A nanobody against a Paludibacterium denitrificans protein

The target is the virulence factor membrane-bound polymerase C-terminal domain-containing protein of Paludibacterium denitrificans.

Target sequence: MEKIIAIGRNPLWAMEADGVLANYLDPSRDQLALKKDIFERLAAYRPYPNLLTKLAVIQALDGQPALARQNIVLLLASYPDAAPVTYAMLQRRPEPEVQPLAELAKTAAEAYLKAGANTDA

Starting nanobody, numbered sequentially: EVQLQASGGGLVQPGGSLRLSCAASGITVSRYAMSWYRQAPGKQREVVATILIVGALLYQDSVEGRFTISRDMAKNTVYLQMNSLKPEDTAVYFCNAVGRGRELYEYWGQGTQVTVSS

The predicted pose of the binder on its target:
């Protein structure tokens, strides 16, 4: 815990260390406040699909569904091609707070794949 | 210069309807994800409806079935048709455009007030 926080205080290598650590952090209720702080700081520096997905999950679990939805919408708006992977990540979550986020990603993923695919009508 | 001009707010009775308009200049609405956000007094701004570049429609659960987002390419305008309005829909509504790639391609319009009360 202290080592993660101390690493996060050094601007350059601390952000690299936070980025590596975030890949191993599951956005679960365990140590929620600390994980949320880490994901929020990283997203403010360099937002990318996997990070925004984890931040949205942690925000939903922390009782902030509006912020979580906003981050998923921004992800889907900025990275349309990430919608299928985002849905795959979210649909595996057991938490009921995450289901509304998964539904957003599903709608976007279906539309993205349809736009890029031939269909037998 | 990019401008998003939101209009169409007003006072309406519960159960009533309003149509918000967001006229865009400096961008083409079909090349951006277009959203309506709202902010009620003392609350955080929240996304209400989005039309993605590929045309997918995303809605907040509380408005799905009552609100419809659409875009008119010829007028370069995005609409929010709000039906069956409730007092909890009272808020300032904002138009937003998000560009592909870098998340910093976000543009905001001025707000338009919607008040639902008897």
């Amino acid at each position: 815990m202290e080592k993660i926080i101390a690493i996060g205080r050094n601007p350059l290598w601390a952000m690299e260390a936070d980025g590596v650590l975030a890949n191993y952090l599951d956005p679960s209720r365990d140590q929620l406040a600390l994980k949320k702080d880490i994901f929020e700081r990283l997203a403010a520096y360099r937002p990318y699909p996997n990070l925004l997905t984890k931040l949205a999950v942690i925000q939903a679990l922390d009782g902030q569904p509006a912020l979580a939805r906003q981050n998923i919408v921004l992800l889907l708006a900025s990275y349309p091609d990430a919608a299928p992977v985002t849905y795959a990540m979210l649909q595996r979550r057991p938490e009921p707070e995450v289901q509304p986020l998964a539904e957003l990603a599903k709608t976007a993923a279906e539309a993205y794949l349809k736009a890029g695919a031939n269909t037998d009508a | 210069e990019v401008q998003l001009q939101a209009s169409g707010g007003g006072l309406v009775q519960p159960g009533g309807s309003l149509r918000l308009s967001c006229a865009a200049s400096g961008i083409t609405v079909s090349r951006y994800a277009m959203s309506w956000y709202r902010q009620a007094p003392g609350k955080q701004r929240e996304v209400v409806a989005t039309i993605l570049i590929v045309g997918a429609l995303l809605y907040q659960d509380s408005v799905e079935g009552r609100f419809t987002i659409s875009r008119d390419m010829a007028k370069n305008t995005v609409y929010l048709q709000m039906n069956s309005l409730k007092p909890e829909d009272t808020a300032v509504y904002f138009c937003n455009a998000v560009g592909r790639g870098r998340e910093l391609y976000e543009y905001w319009g001025q707000g338009t007030q919607v008040t639902v009360s008897s």

Every structure and change in binding described here is a computed prediction, with no experimental observation behind it.

We begin with I53L + R100L, whose predicted effect is strongly negative. In our reference, the starting nanobody, Ile53 in CDR2 grazes target Ala77, and Arg100 in CDR3 rests against target Pro80. The mutant cannot be placed reliably, so we cannot tell whether the reshaped side chain or the lost charge matters more.

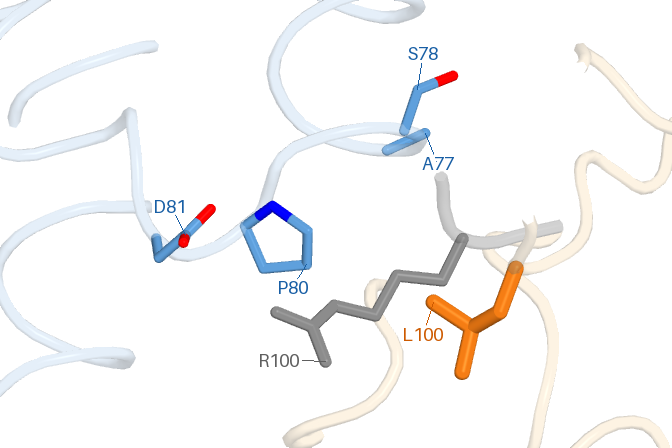
R100L, overlaid on the reference pose near target Ala77, Ser78, Pro80 and Asp81, with the old side chain gray, the new one orange and target residues blue. Each close-up shows one of several predicted models, with close polar atoms joined by dashes; the description keeps to bonds found in a majority of the models.

V54T + E103K is predicted to strengthen binding greatly, and becomes the reference. In CDR2, Val54 touches target Ala111 and Ala115, while the similarly shaped Thr54 keeps only Ala111. Its hydroxyl may suit a partly exposed spot. Position 103 in CDR3 reverses its charge but makes no lasting contact either way. The contacts do not explain the gain, and neither swap can claim it alone.

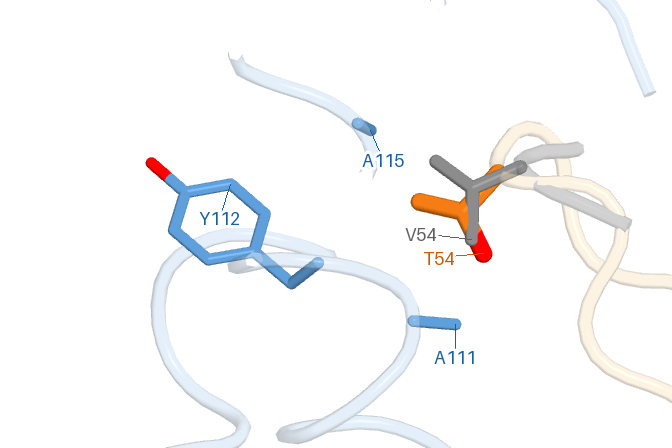
V54T beside target Ala111, Tyr112 and Ala115.

T54L + G101F is predicted to weaken binding sharply. The longer Leu54 leaves target Ala111 for Tyr112 and Ala115. In CDR3, Gly101 makes backbone hydrogen bonds to target Ser78 and Tyr79, whereas Phe101 only brushes Ser78. Perhaps the ring keeps the loop from settling there. We keep the reference.

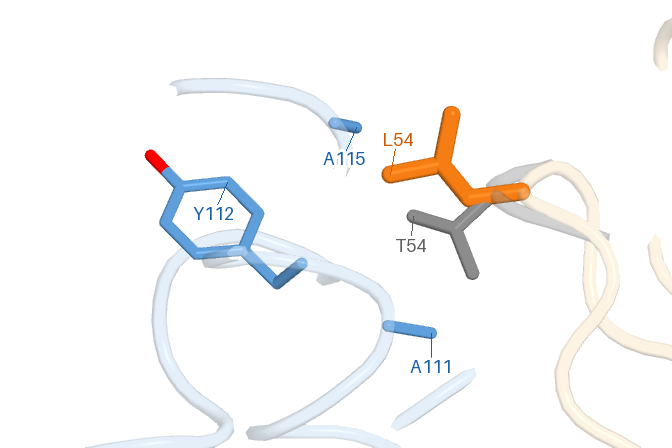
T54L with target Ala111, Tyr112 and Ala115.

For T54D + R102W, the predicted effect is also heavily negative. Thr54 sits against target Ala111, and Arg102 in CDR3 lightly touches target Pro47, Tyr48 and Tyr79. The mutant has no dependable placement. A charge beside a nonpolar alanine could be costly, as could a rigid tryptophan replacing a flexible arginine.

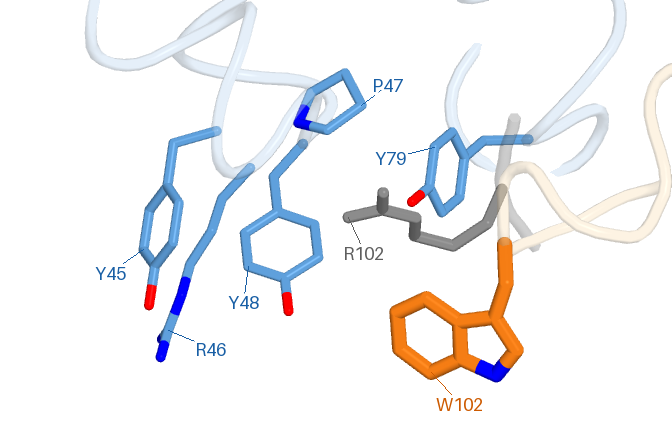
R102W, overlaid on the reference pose near target Pro47, Tyr48 and Tyr79.

G55I + R102V is predicted to weaken binding. Position 55 in CDR2 holds no steady target contact as either residue, though isoleucine could restrict a turn that glycine allows. The short Val102 loses arginine's faint contacts with target Pro47 and Tyr48, and just reaches Tyr79. This mutant is set aside too.

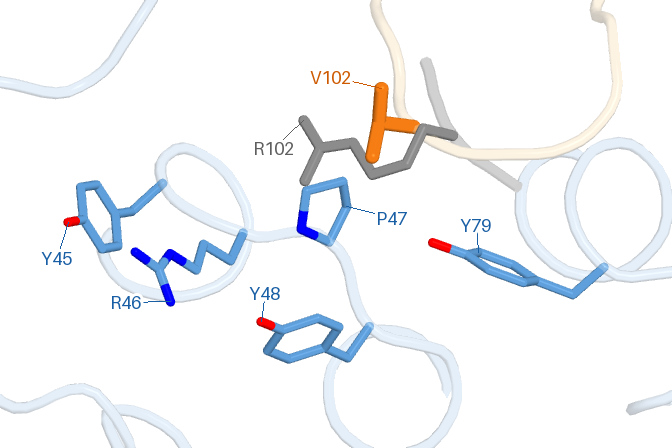
R102V near target Pro47, Tyr48 and Tyr79.

With T54N + G101L we get a large negative predicted effect. Asn54 gives up target Ala111 and merely skims Pro80 and Tyr112. Leu101 lies against target Pro47, Leu74, Ser78 and Tyr79, but glycine's backbone hydrogen bonds disappear, and the nanobody's Leu52 loses target Ala108. The added nonpolar contact apparently cannot make up for what is displaced.

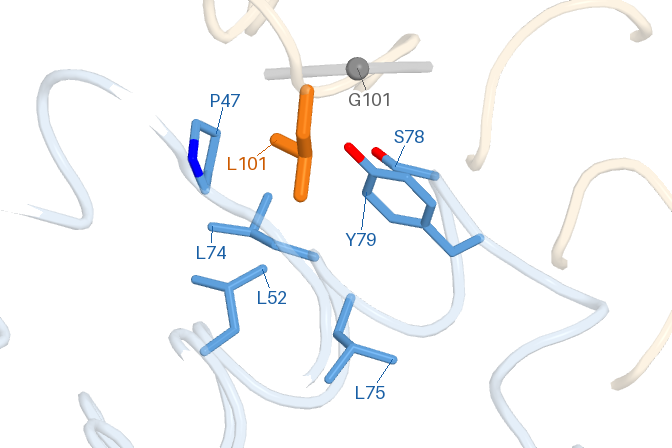
G101L, with the old binder overlaid on the new pose, near target Pro47, Leu74, Ser78 and Tyr79.

Next is S35L + G101D. The predicted effect is positive, and this becomes our reference. In CDR1, Ser35 grazes target Val73, while Leu35 lightly touches both Val73 and Leu74, plausibly a better match for that greasy patch. Asp101 loses glycine's hydrogen bonds and only brushes target Ser78, so those bonds appear dispensable here.

The surrounding contacts shift as well. The nanobody's Ile53 gains target Pro80, Thr54 gains Tyr112, and Leu58 gains Val73, while its Val47 and Val98 lose target Val73 and Leu74, respectively. Arg100 leaves target Pro80 and now forms a salt bridge with Asp81. The benefit may come from this overall resettling.

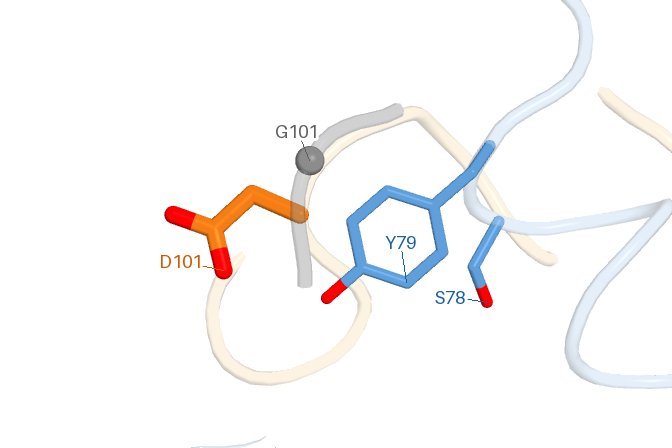
G101D beside target Ser78 and Tyr79.

A33V + R100S is predicted to weaken binding severely. In the reference, Ala33 in CDR1 meets target Ala77, and Arg100 pairs with target Asp81. No trustworthy pose emerges for the mutant. Valine may crowd the close fit between two alanines, and serine has neither the reach nor the charge for the salt bridge.

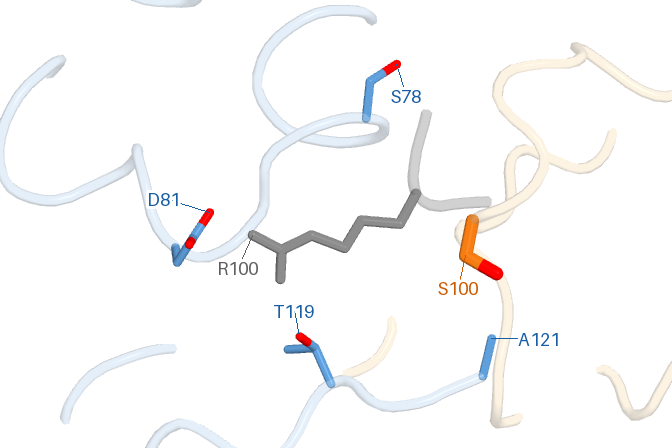
R100S, overlaid on the reference pose near target Ser78 and Asp81.

T54V + D101G restores two starting residues, and its predicted effect is negative. Val54 keeps target Ala111 and Tyr112 and adds Ala115, and Gly101 recovers its backbone hydrogen bond with target Ser78. However, the nanobody's Ile53 loses target Pro80. Notice that regaining individual contacts need not improve the whole. Thr54 and Asp101 stay.

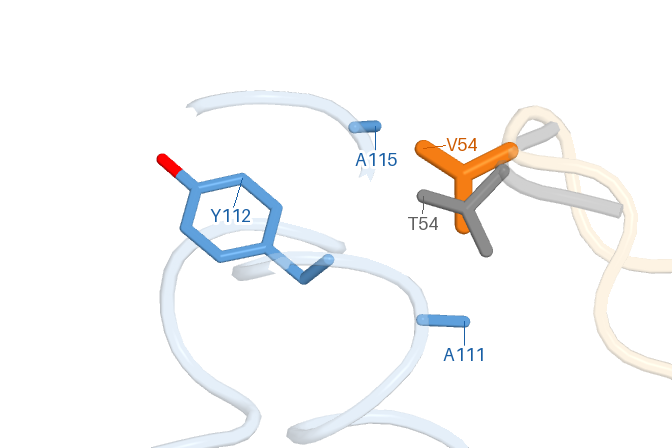
T54V next to target Ala111, Tyr112 and Ala115.

L52F + R100N is predicted to weaken binding considerably. Leu52 in CDR2 nestles among target Leu76, Ala77 and Ala108, and Arg100 holds its salt bridge to target Asp81. The mutant's position is too uncertain to read contacts from. A flat ring may fit poorly where leucine sits, and neutral asparagine cannot replace the charge pairing.

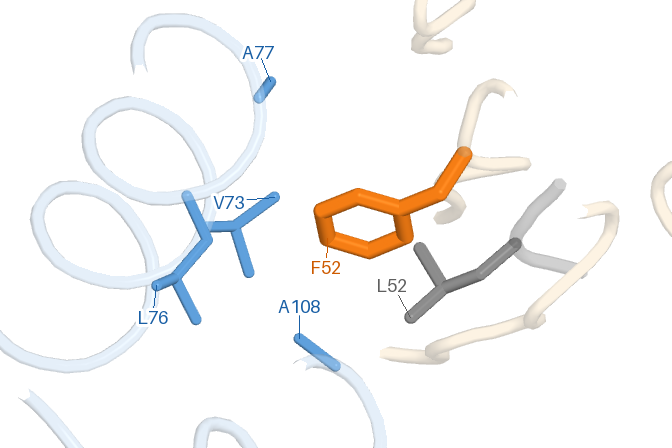
L52F among target Val73, Leu76, Ala77 and Ala108.

For T54V + K103G, the prediction is a strongly negative effect. Again Val54 adds target Ala115 while Ile53 loses target Pro80, which hints that position 54 influences how its neighbor sits. The nanobody's own Leu104 picks up target Ser78. Neither Lys103 nor Gly103 holds a steady contact, so any cost there would be indirect, perhaps through lost charge or a floppier loop.

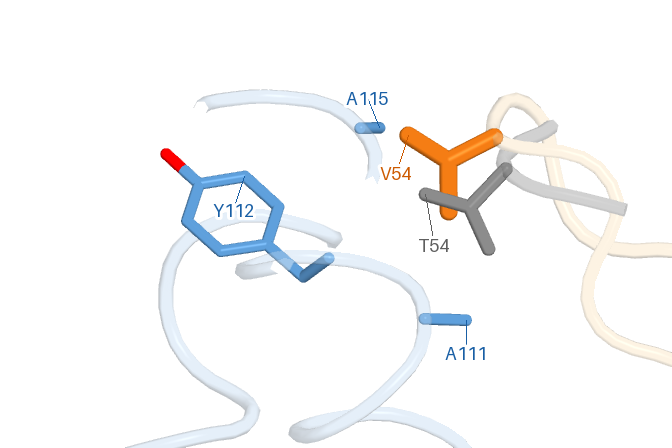
T54V facing target Ala111, Tyr112 and Ala115.

A33M + D101N has a large negative predicted effect. In the reference, Ala33 sits against target Ala77 and Asp101 skims target Ser78, but the mutant finds no convincing pose. Asparagine keeps aspartate's shape while removing its charge. Methionine is much longer than alanine and, like valine earlier, may simply lack room.

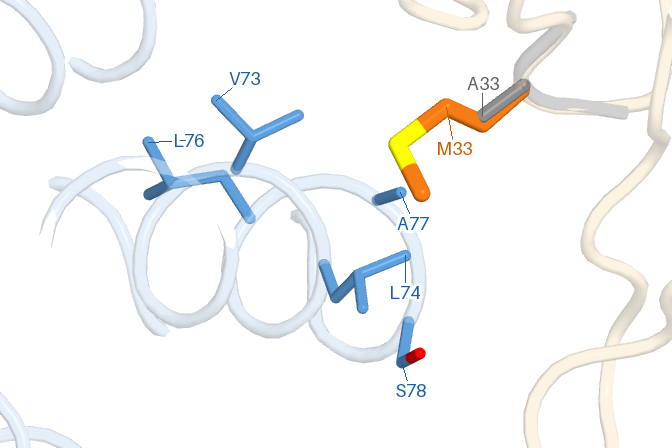
A33M, overlaid on the reference pose near target Val73, Leu74, Leu76, Ala77 and Ser78.

R31N + L52W is predicted to weaken binding substantially. Position 31 in CDR1 has no lasting contact before or after. Trp52 keeps leucine's three partners and adds target Leu104, but its neighbors lose ground: Ile53 leaves target Pro80, Leu58 leaves target Thr107, and framework Val47 loses a backbone hydrogen bond to target Gln70. The big ring may be wedging the surfaces apart.

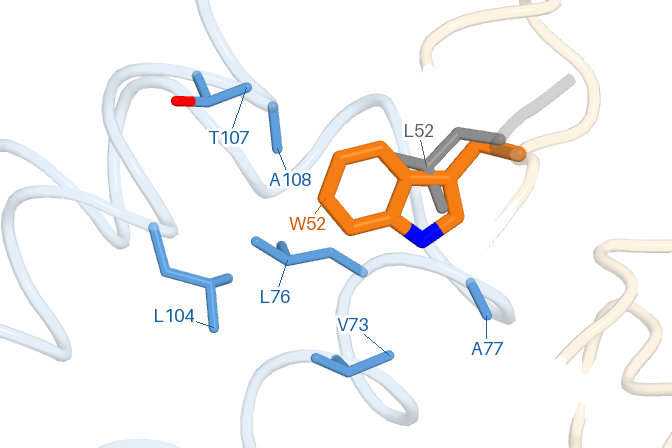
L52W near target Leu76, Ala77, Leu104 and Ala108.

With L58V + R102Q, the predicted effect is sharply negative. Leu58 in CDR2 spans target Val73, Leu104 and Thr107, while the shorter valine reaches only Leu104. Arg102, which in this reference lies along target Leu74 and Ser78, gives way to a glutamine that touches and hydrogen bonds to Tyr79. Leu52 also loses target Ala108. One new hydrogen bond seems a poor trade for that much packing.

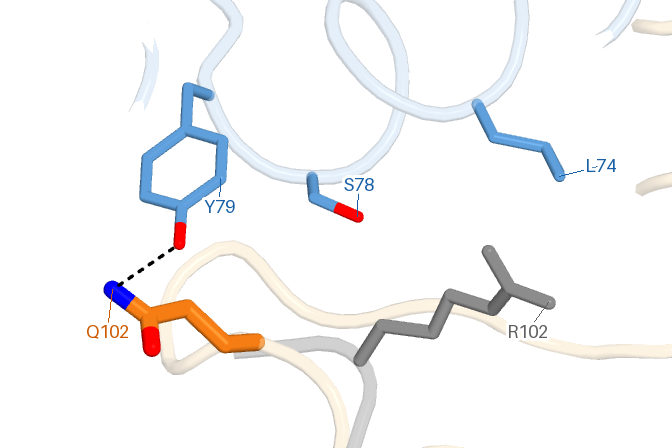
R102Q beside target Leu74, Ser78 and Tyr79.

L35F + L58M is predicted to weaken binding greatly. Phe35 presses on target Val73, Leu74 and Ala77, where leucine only grazes the first two, and the nanobody's Val98 loses Ala77. Met58 keeps target Val73 and Leu104 but exchanges Thr107 for Ala108. The ring may displace a useful neighbor, though the contacts hardly account for so large a drop.

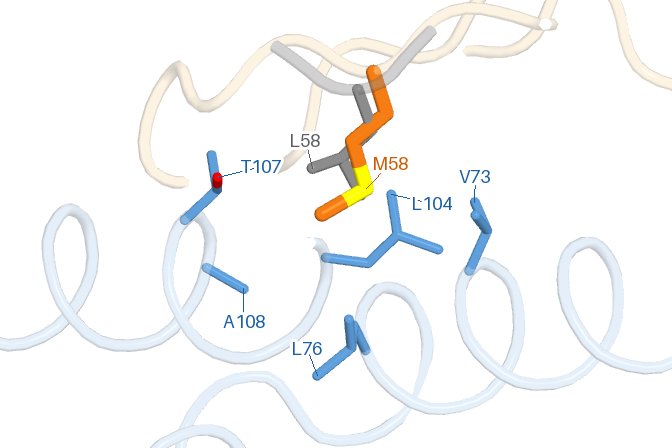
L58M among target Val73, Leu104, Thr107 and Ala108.

For L52V + I53V, the predicted effect is negative. Val52 retains target Ala77 but loses Leu76 and Ala108, while Val53 still meets target Pro80 as isoleucine does. The nanobody's Leu58 picks up target Leu76. The lost reach at position 52 is the likelier cause, although the swaps are not tested separately. The reference stands.

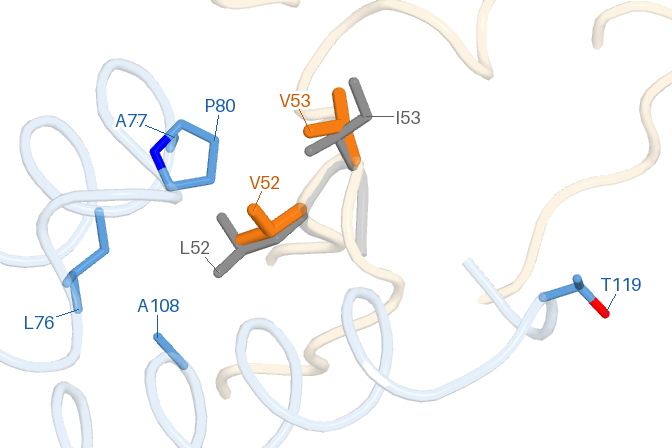
L52V + I53V near target Leu76, Ala77, Pro80 and Ala108.

The best design therefore carries S35L + V54T + G101D + E103K. It is predicted to bind much more strongly than the starting nanobody, with moderate confidence in the modelled interface.

Final sequence: EVQLQASGGGLVQPGGSLRLSCAASGITVSRYAMLWYRQAPGKQREVVATILITGALLYQDSVEGRFTISRDMAKNTVYLQMNSLKPEDTAVYFCNAVGRDRKLYEYWGQGTQVTVSS

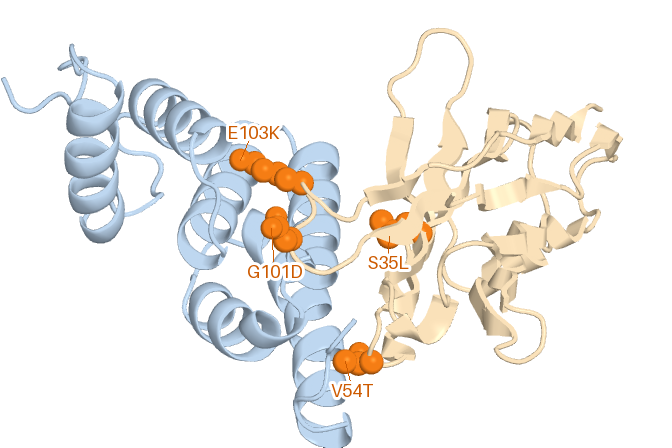
The final complex, with the target pale blue, the nanobody pale orange and the side chains that differ from the start as orange spheres.

So what does this target want? The predictions favor a close, moderately sized nonpolar fit to its helices. Leucines at nanobody positions 52 and 58 cover target Val73, Leu76, Ala77, Leu104, Thr107 and Ala108. Small Ala33 and Val98 meet target Ala77, Thr50 and Leu35 lie by Val73, and Ile53 rests on Pro80. At position 54, beside target Ala111 and Tyr112, they favor compact, mildly polar threonine.

Around that patch, they favor Arg100 paired with target Asp81, framework Asp61 paired with target Arg69, and the long side chain of Arg102 along target Leu74 and Ser78. The backbones of Val47 and Tyr59 add hydrogen bonds to target Gln70 and Arg69. Asp101 and Lys103 belong to the favored combination despite little direct contact.

Because every swap comes paired with another, the cautions are inferences. The predictions argue against enlarging position 33, placing aromatic rings at 35 or 52, shortening 52 or 58, putting bulky nonpolar groups at 101, and giving up either arginine at 100 and 102. An added contact is worth judging by what its neighbors lose.